Interviewer: One lysine stands out on our target, the preprotein translocase subunit SecB from Olivibacter, because both ends of the starting minibinder gather around it.

The target sequence is: MEKKTIIAEKIHLVRILPSKEYFDHQYALADKELKLSIAQSTKHNSDKKSFKISLSVFLEYESQKIADYLYDFIFQVENLEEYVLKKEEKPLFSGILISTLLTIAYSTLRGILHTKLADTPLKDFILPIISPNELLKSKIKN

The starting binder is: MKKQYVYKFRITLTAPARKLKKLEFSIELKIEETEEGVLIKPINVRANGAKVKVEEEPKEEPLEDFN

A model of the two together, with the target as the first chain:
Amino acid sequence: MEKKTIIAEKIHLVRILPSKEYFDHQYALADKELKLSIAQSTKHNSDKKSFKISLSVFLEYESQKIADYLYDFIFQVENLEEYVLKKEEKPLFSGILISTLLTIAYSTLRGILHTKLADTPLKDFILPIISPNELLKSKIKN
Amino acid sequence: MKKQYVYKFRITLTAPARKLKKLEFSIELKIEETEEGVLIKPINVRANGAKVKVEEEPKEEPLEDFN
Repeated sequence: MEKKTIIAEKIHLVRILPSKEYFDHQYALADKELKLSIAQSTKHNSDKKSFKISLSVFLEYESQKIADYLYDFIFQVENLEEYVLKKEEKPLFSGILISTLLTIAYSTLRGILHTKLADTPLKDFILPIISPNELLKSKIKN
Repeated sequence: MKKQYVYKFRITLTAPARKLKKLEFSIELKIEETEEGVLIKPINVRANGAKVKVEEEPKEEPLEDFN
């Protein structure tokens, strides 16, 4: 079991980019059926020891946009090579690293949205706690 | 031209607007290590008073410089 711990001093959240910030303040939320979407994507650049986690929170009513928030979180990991499980054209990284970065980004977004939504009908909305499952099963074929 | 494996997911909750203050939901994520990369899969999504849809979209994308 090689390096399975996080060294906080070597992880840096270097940028938070608000790519989309929109709320329709003219919209009354009345007793309508709404769709709330939460989405993520995670990209890496191992040559730069960096990751980009994009988190989206989107609210709509019958195709009408009510809220649209998209944030990119850029991390740099000084000891990135210690988390590489398989060195190939598309490197595979340890789940402990990925879940750590995702948890930081998601928790940061929770605070951001709480502030941004304070003067809206969604002032009481708080992103739920995400629980990463530690039951990892490797499916790496030999 | 370098490529990377990108794993995306989207969770959609459908609920009446009046439920927003009482919307309780929880998300459990499985971190799965595969030959194609690390997948971040929602495995247990509960939302009291809401219809839940989970979508996953793995794909290969060009390597990108974030700095």

How do they fit together?

Designer: That is the target's Lys43. Nearby, a binder strand pairs with the target's backbone from Leu34 to Gln40, while the binder's Ile27 and Ile31 rest against the target's Ile130 and Gly95 respectively. All structures and binding effects here are computed, so however believable, they remain unmeasured.

Interviewer: Take the binder mutant R10I+E32M+D65Q. Arg10 lies across target Ser37 and Ala39, while Glu32 and Asp65 only graze the target.

Designer: It is predicted to diminish binding sharply. Ile10 keeps Ala39 but loses Ser37, and binder Gln4 leaves target Lys43 and His44. A short, branched side chain may cover this strand less well, though all three replacements could contribute.

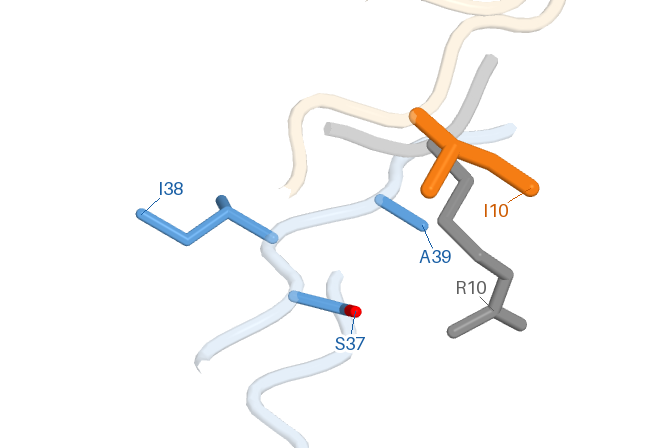
R10I beside target Ser37, Ile38 and Ala39, with the old side chain gray, the new one orange and target residues blue. Throughout, dashed lines are the polar contacts of just the one model drawn; only those that persist from model to model count as bonds in the text.

Interviewer: What about F9L+E33N+I40T? Phe9 rests on target Gln40, Glu33 touches target Leu85 and hydrogen-bonds to the Gly95 backbone, and Ile40 meets target Ile98 and Leu102.

Designer: The predicted effect is negative. Leu9 keeps only its backbone pairing, Asn33 loses the Gly95 bond, and Thr40 trades nonpolar contacts for a hydrogen bond to target Gln40. Smaller side chains probably leave the surface less covered.

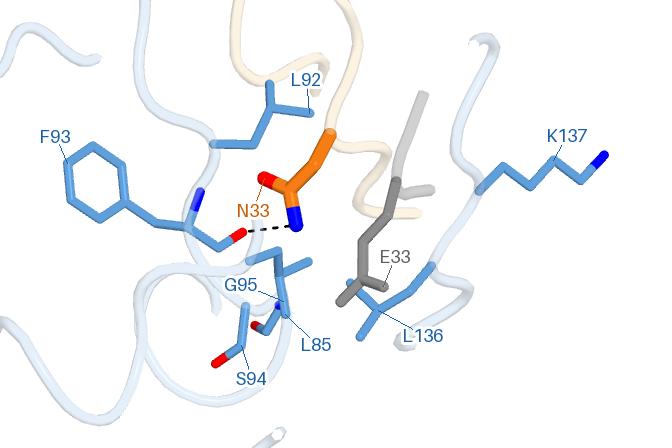
E33N near target Leu85, Leu92 and Gly95.

Interviewer: And I11D+T12L+R18N+L23M? Ile11 pairs with target Ile38, Thr12 hydrogen-bonds to target Ser37, and Arg18 forms a salt bridge with target Asp31. Leu23 has no stable partner.

Designer: The calculation strongly disfavors it and cannot place the binder reliably. Aspartate is a poor strand former, and leucine lacks threonine's hydroxyl, so disturbed pairing is one possible cause.

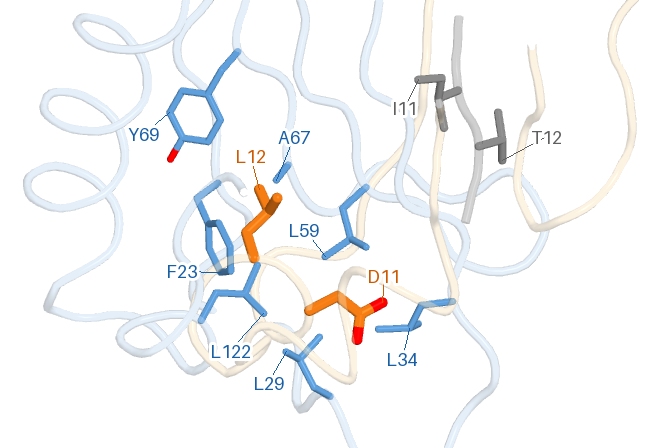
T12L and I11D laid onto the earlier pose, with target Phe23, Leu34 and Leu59.

Interviewer: In E28Y+I31K+E64R, Glu28 brushes target Ser131, Ile31 sits against target Gly95 and Ser99, and Glu64 bridges to target Lys43 and Lys52.

Designer: That gives a large predicted loss. Tyr28 leans on Ser131, but Lys31 shifts to target Leu136 and Arg64 has no lasting contact. Positive charge seems ill suited both to a close-fitting helix face and to a pair of lysines.

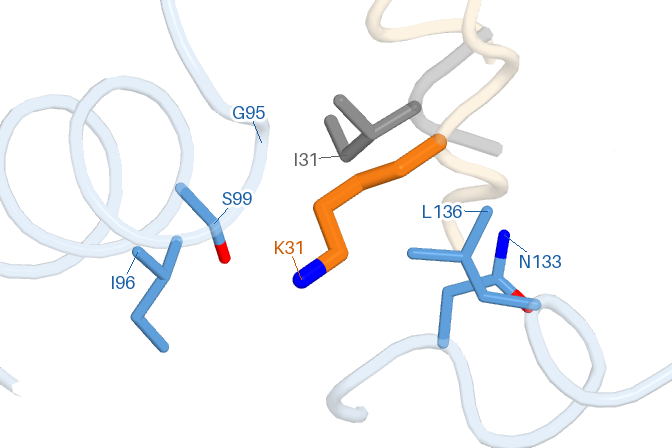
I31K with target Gly95, Ser99 and Leu136.

Interviewer: How does V6I+T14R+E33R fare? Val6 touches target Lys43, Thr14 touches target Glu33 and Lys35, and the binder's own Glu33 sits by target Leu85 and Gly95.

Designer: It is predicted to impair binding severely. No dependable arrangement emerges, so contacts cannot tell us which replacement matters.

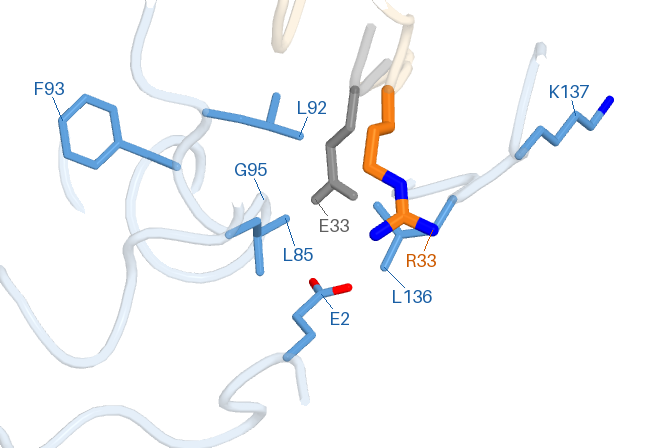
E33R near target Glu2, Leu85 and Gly95.

Interviewer: Consider F9W+A15L+I27F. Phe9 lies on target Gln40, Ala15 pairs with target Leu34, and Ile27 touches target Ile130 and bonds to the Ser131 backbone.

Designer: This is predicted to boost binding and becomes the working design. Trp9 spreads over target Ile38, Ala39 and Gln40, adding a hydrogen bond to Gln40. Phe27 gives up the Ser131 bond but reaches target Tyr106 and Pro128 as well as Ile130. Leu15 pairs as before. The larger rings plausibly bury more nonpolar surface.

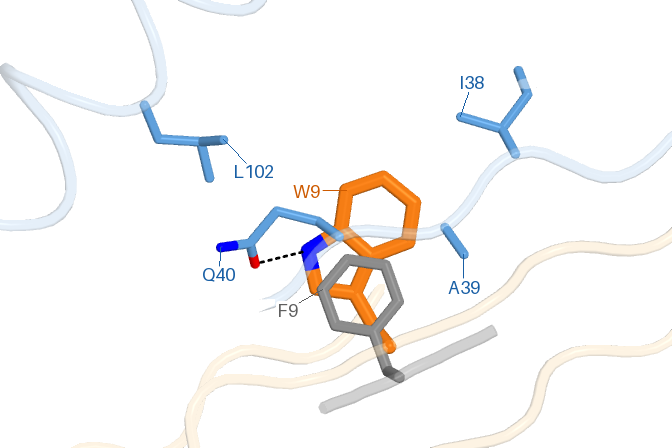
F9W with target Ile38, Ala39, Gln40 and Leu102.

Interviewer: W9F+F27I+K51E+V52I replaces those rings, which cover target Ile38 to Gln40 and the Tyr106 patch. Lys51 and Val52 have no regular target contact.

Designer: The calculation disfavors it. Phe9 retreats to Gln40, and Ile27 loses Tyr106 and Pro128, although the Ser131 bond returns. Positions 51 and 52 stay uninvolved. That supports the larger rings as a pair, without separating them.

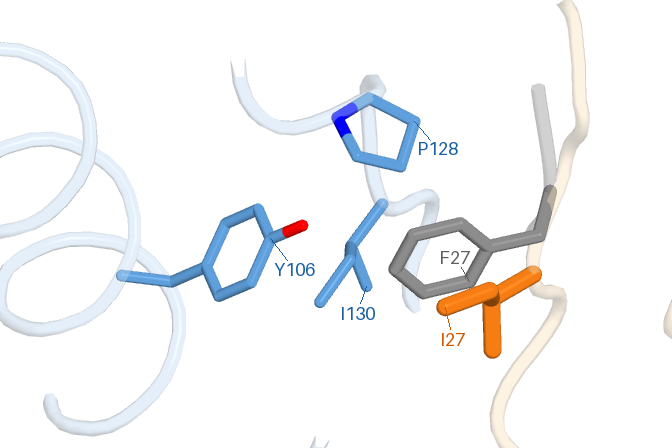
F27I beside target Tyr106, Pro128 and Ile130.

Interviewer: What happens with K22N+I40P+V52I? Ile40 now just skims target Ile98, and neither Lys22 nor Val52 holds on to the target.

Designer: We get a predicted gain, and all three are carried forward. Pro40 settles against target Leu102, while Asn22 and Ile52 remain out of contact. Binder Gln4 regains target Lys43 and His44 as binder Tyr7 leaves target Thr42. Proline's compact ring may fit well here, though effects on the binder's fold could also count.

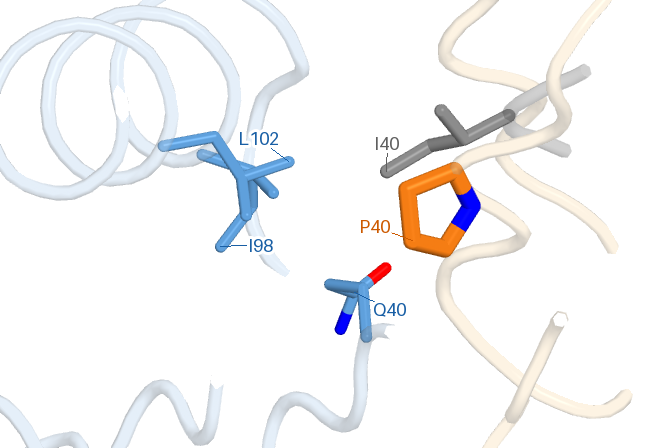
I40P with target Gln40, Ile98 and Leu102.

Interviewer: And Y5F+F27I+D65Y? Tyr5 rests on target Lys90, Phe27 on the Tyr106 patch, and Asp65 pairs its charge with target Lys48.

Designer: It is predicted to diminish binding. Phe5 leaves Lys90, Ile27 again misses Tyr106, and Tyr65 touches Lys48 without a salt bridge. Binder Leu29 also loses target Leu102. Both the shorter reach and the missing charge are plausible costs.

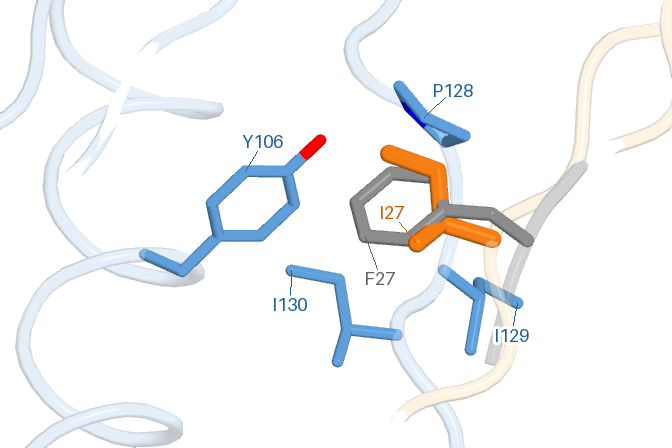
F27I with target Tyr106, Pro128, Ile129 and Ile130.

Interviewer: Take L13N+P40G+E61R+L63K. Leu13 pairs with target Leu36, Pro40 touches target Leu102, Glu61 bridges to target Lys43, and Leu63 rests on target His44.

Designer: The predicted effect is strongly negative. Asn13 preserves the backbone pairing, but the other three lose their contacts, and binder Glu64 loses its salt bridges too. The added positive charges probably push the binder's tail away from the target's lysines.

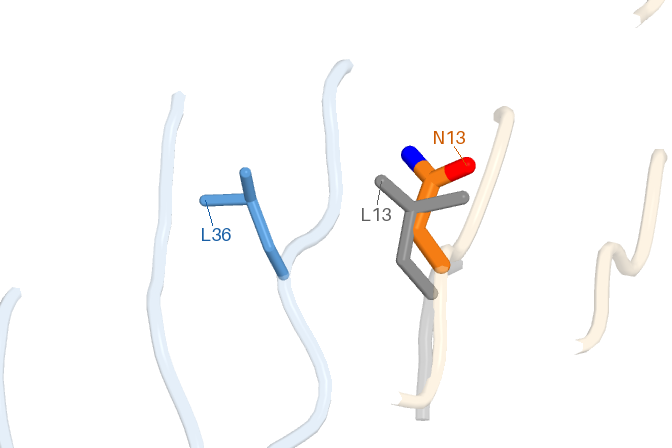
L13N opposite target Leu36.

Interviewer: What of L23F+E64R+F66Y? Leu23 meets target Phe125, Glu64 sits between target Lys43 and Lys52, and Phe66 nestles among target Lys43, His44, Phe51 and Ile74.

Designer: This mutant is predicted to impair binding. Phe23 keeps Phe125, and Tyr66 hydrogen-bonds to target Ser50 and nearby backbone while leaving Lys43 and His44. Arg64 again finds no partner, so the new hydrogen bonds may not repay the lost salt bridges.

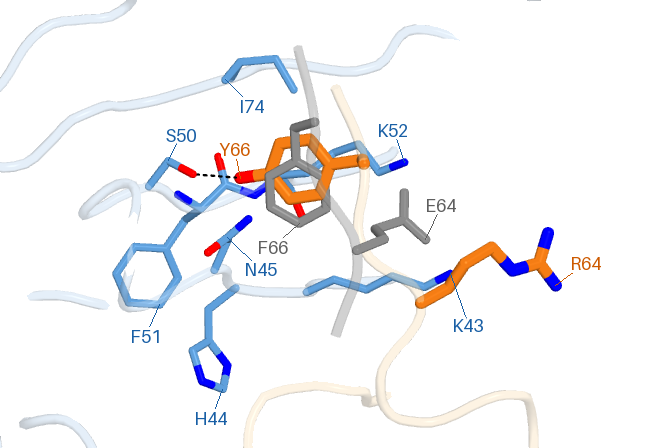
F66Y and E64R among target Lys43, Ser50, Lys52 and Ile74.

Interviewer: In K2R+I11Y+E35D, Lys2 bridges to target Asp47, Ile11 pairs with target Ile38, and Glu35 lightly touches target Lys86 and Leu92.

Designer: A large loss is predicted. Arg2 and Tyr11 keep those interactions, while Asp35 falls out of contact. Elsewhere, binder Arg10, Thr14 and Phe27 lose target Phe58, Lys35 and Tyr106 respectively. The bulky tyrosine may disturb neighboring packing, but that is an inference.

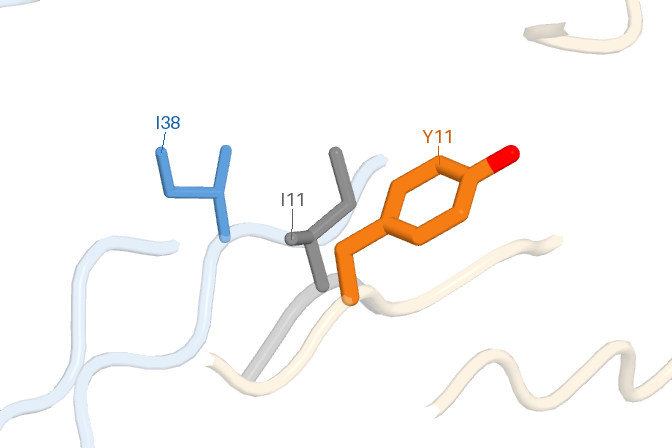
I11Y opposite target Ile38.

Interviewer: How about Q4E+W9L+L15N+E33L? Gln4 bonds to target His44, Trp9 covers target Ile38 and Gln40, Leu15 pairs with target Leu34, and Glu33 touches target Leu85 and Ile140.

Designer: It is heavily disfavored by the calculation, and the binder's placement becomes uncertain. Shrinking Trp9 and making position 15 polar could weaken the paired strand, but no single cause can be identified.

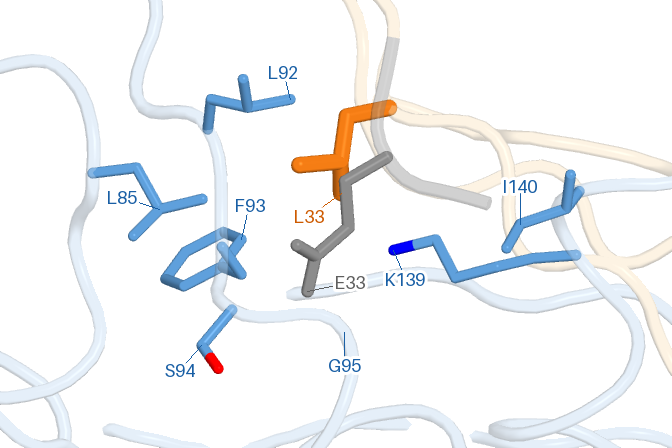
E33L near target Leu85, Leu92 and Ile140.

Interviewer: Consider V6N+A17S+L63T. Val6 lies on target Lys43, Ala17 against target Leu29 and Leu34, and Leu63 on target His44.

Designer: The predicted effect is negative. Asn6 hydrogen-bonds to target Ser41, and Ser17 to the backbone of target Leu29, Asp31 and Lys32. However, Thr63 loses contact and binder Gln4 is displaced. Polar groups must shed water to form such bonds, which may cancel their benefit.

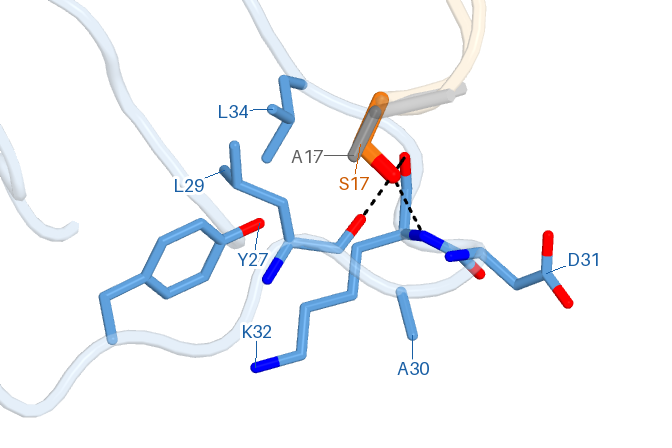
A17S with target Leu29, Asp31, Lys32 and Leu34.

Interviewer: And K3S+E60R+D65E+N67D? Glu60 and Asp65 bridge to target Lys90 and Lys48 respectively, while Lys3 and Asn67 make only glancing contacts.

Designer: That is predicted to diminish binding. Asp67 takes over the Lys48 bridge from position 65, and Ser3 loses touch with the target. Arg60 puts a positive charge beside Lys90, so attraction turning into repulsion is a likely contributor.

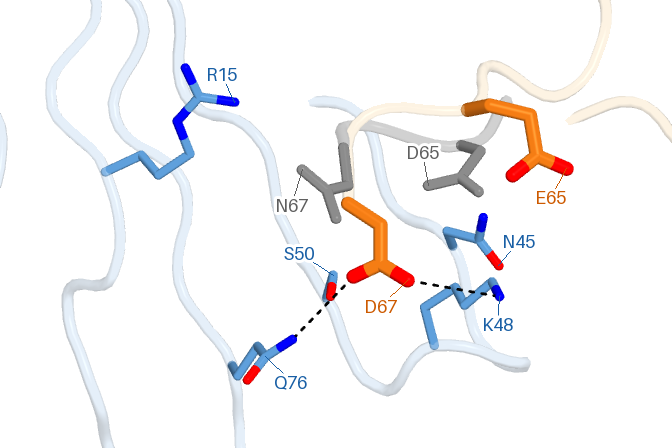
N67D and D65E near target Arg15, Asn45 and Lys48.

Interviewer: What about K8P+R18K+P58K+L63V? Lys8 rests on target Ser41 and Leu63 on target His44. Arg18 and Pro58 have no stable target partner at this stage.

Designer: The calculation favors it, making it the working design. Pro8 keeps Ser41, Val63 moves to target Asn45, and binder Glu35 gains a backbone hydrogen bond to target Lys86. Neither new lysine engages the target. Proline may stiffen the loop before the paired strand, but these modest contact changes don't establish a cause.

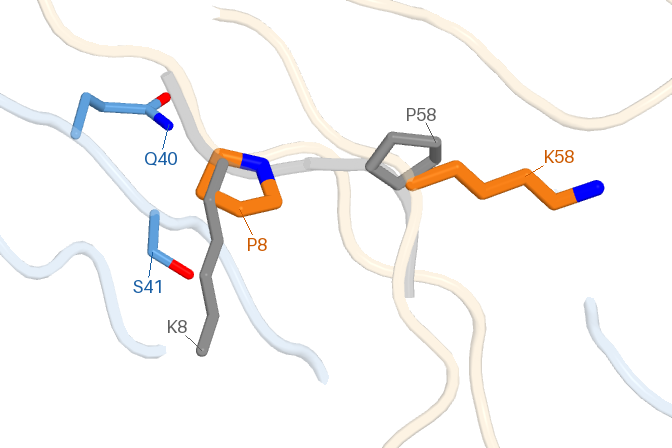
K8P and P58K, with target Gln40 and Ser41.

Interviewer: Take L13F+F25L+S26E. Leu13 pairs with target Leu36, Phe25 touches target Ile38 and Pro128, and Ser26 brushes that same proline.

Designer: Predicted binding is essentially unchanged, so the working design stays. Phe13 keeps the pairing, Leu25 retains Pro128 but loses Ile38, and Glu26 remains peripheral. These positions may tolerate some variation, or the effects may offset each other.

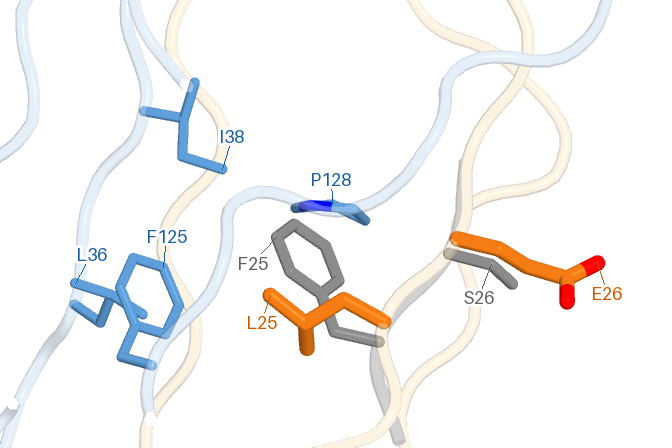
F25L and S26E near target Leu36, Ile38, Phe125 and Pro128.

Interviewer: In Q4N+R10Y+T34Y, Gln4 hydrogen-bonds to target His44, Arg10 spans target Ser37, Ala39 and Phe58, and Thr34 grazes target Leu92.

Designer: Binding is predicted to be greatly impaired, with no trustworthy placement. Asparagine may be too short for His44, or a tyrosine too bulky, but there are no reliable contacts to decide.

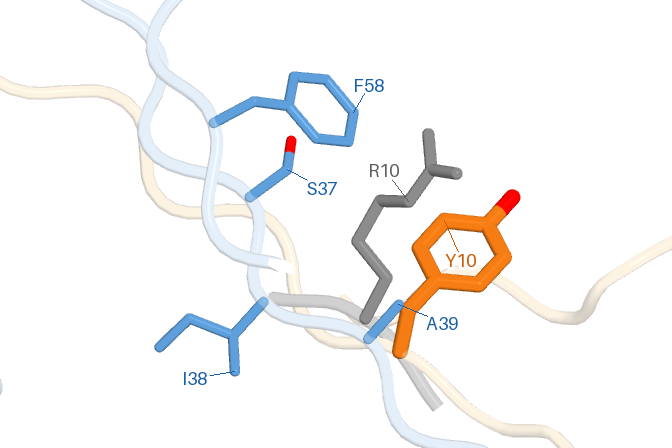
R10Y beside target Ser37, Ala39 and Phe58.

Interviewer: How does K3L+Y5F+L23H+E33F fare? Lys3 and Tyr5 lie by target Lys90, Leu23 on target Phe125, and Glu33 against target Leu85 and Ile140, near the like-charged Glu2.

Designer: It brings a large predicted loss, and the binder shifts. Leu3 reaches target Leu92, Phe5 meets target Phe93 and Ile98, His23 bonds to the target's Ile126 backbone, and Phe33 touches target Gly95. Meanwhile, binder Lys2 and Gln4 lose target Asp47 and Lys43 respectively. The new nonpolar contacts apparently come at the expense of established ones.

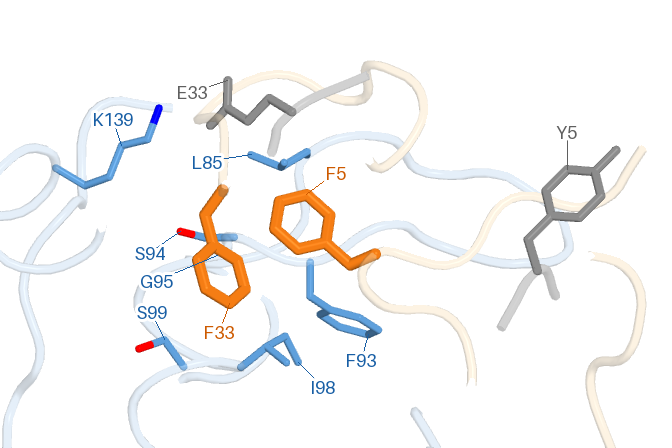
E33F and Y5F with target Leu85, Phe93, Gly95 and Ile98, the old binder laid onto the new pose.

Interviewer: Which design comes out best overall?

Designer: The one combining F9W+A15L+I27F, K22N+I40P+V52I and K8P+R18K+P58K+L63V. It is predicted to improve binding greatly over the start, with a confidently modelled interface.

Its sequence is: MKKQYVYPWRITLTLPAKKLKNLEFSFELKIEETEEGVLPKPINVRANGAKIKVEEEKKEEPVEDFN

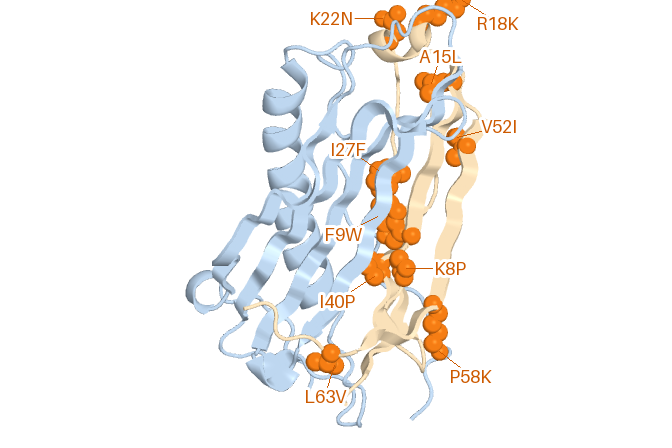
The final complex, with the target pale blue, the binder pale orange and side chains that differ from the start as orange spheres.

Interviewer: So what does this target want from a binder?

Designer: The predictions favor a strand, binder residues 9 to 15, paired with target Leu34 to Gln40, with Arg10 and Thr12 lying across it. They favor large aromatics at binder positions 9 and 27: tryptophan over target Ile38 and Gln40, and phenylalanine against target Tyr106, Pro128 and Ile130. Nonpolar Leu29, Ile31 and Pro40 cover the target helix from Gly95 to Leu102.

The binder's tail is best kept acidic, with Glu60, Glu61, Glu64 and Asp65 facing target Lys90, Lys43, Lys52 and Lys48, and with Phe66 tucked beside target Ile74. At the other end, binder Lys2 and Gln4 hold target Asp47 and His44.

The calculations argue against positive charges facing those lysines, smaller side chains at 9 and 27, and extra hydrogen bonds bought with lost packing. Every mutant replacing binder Ile11 or Glu33 is also disfavored. Since the replacements come in groups, each preference for a single position remains an inference.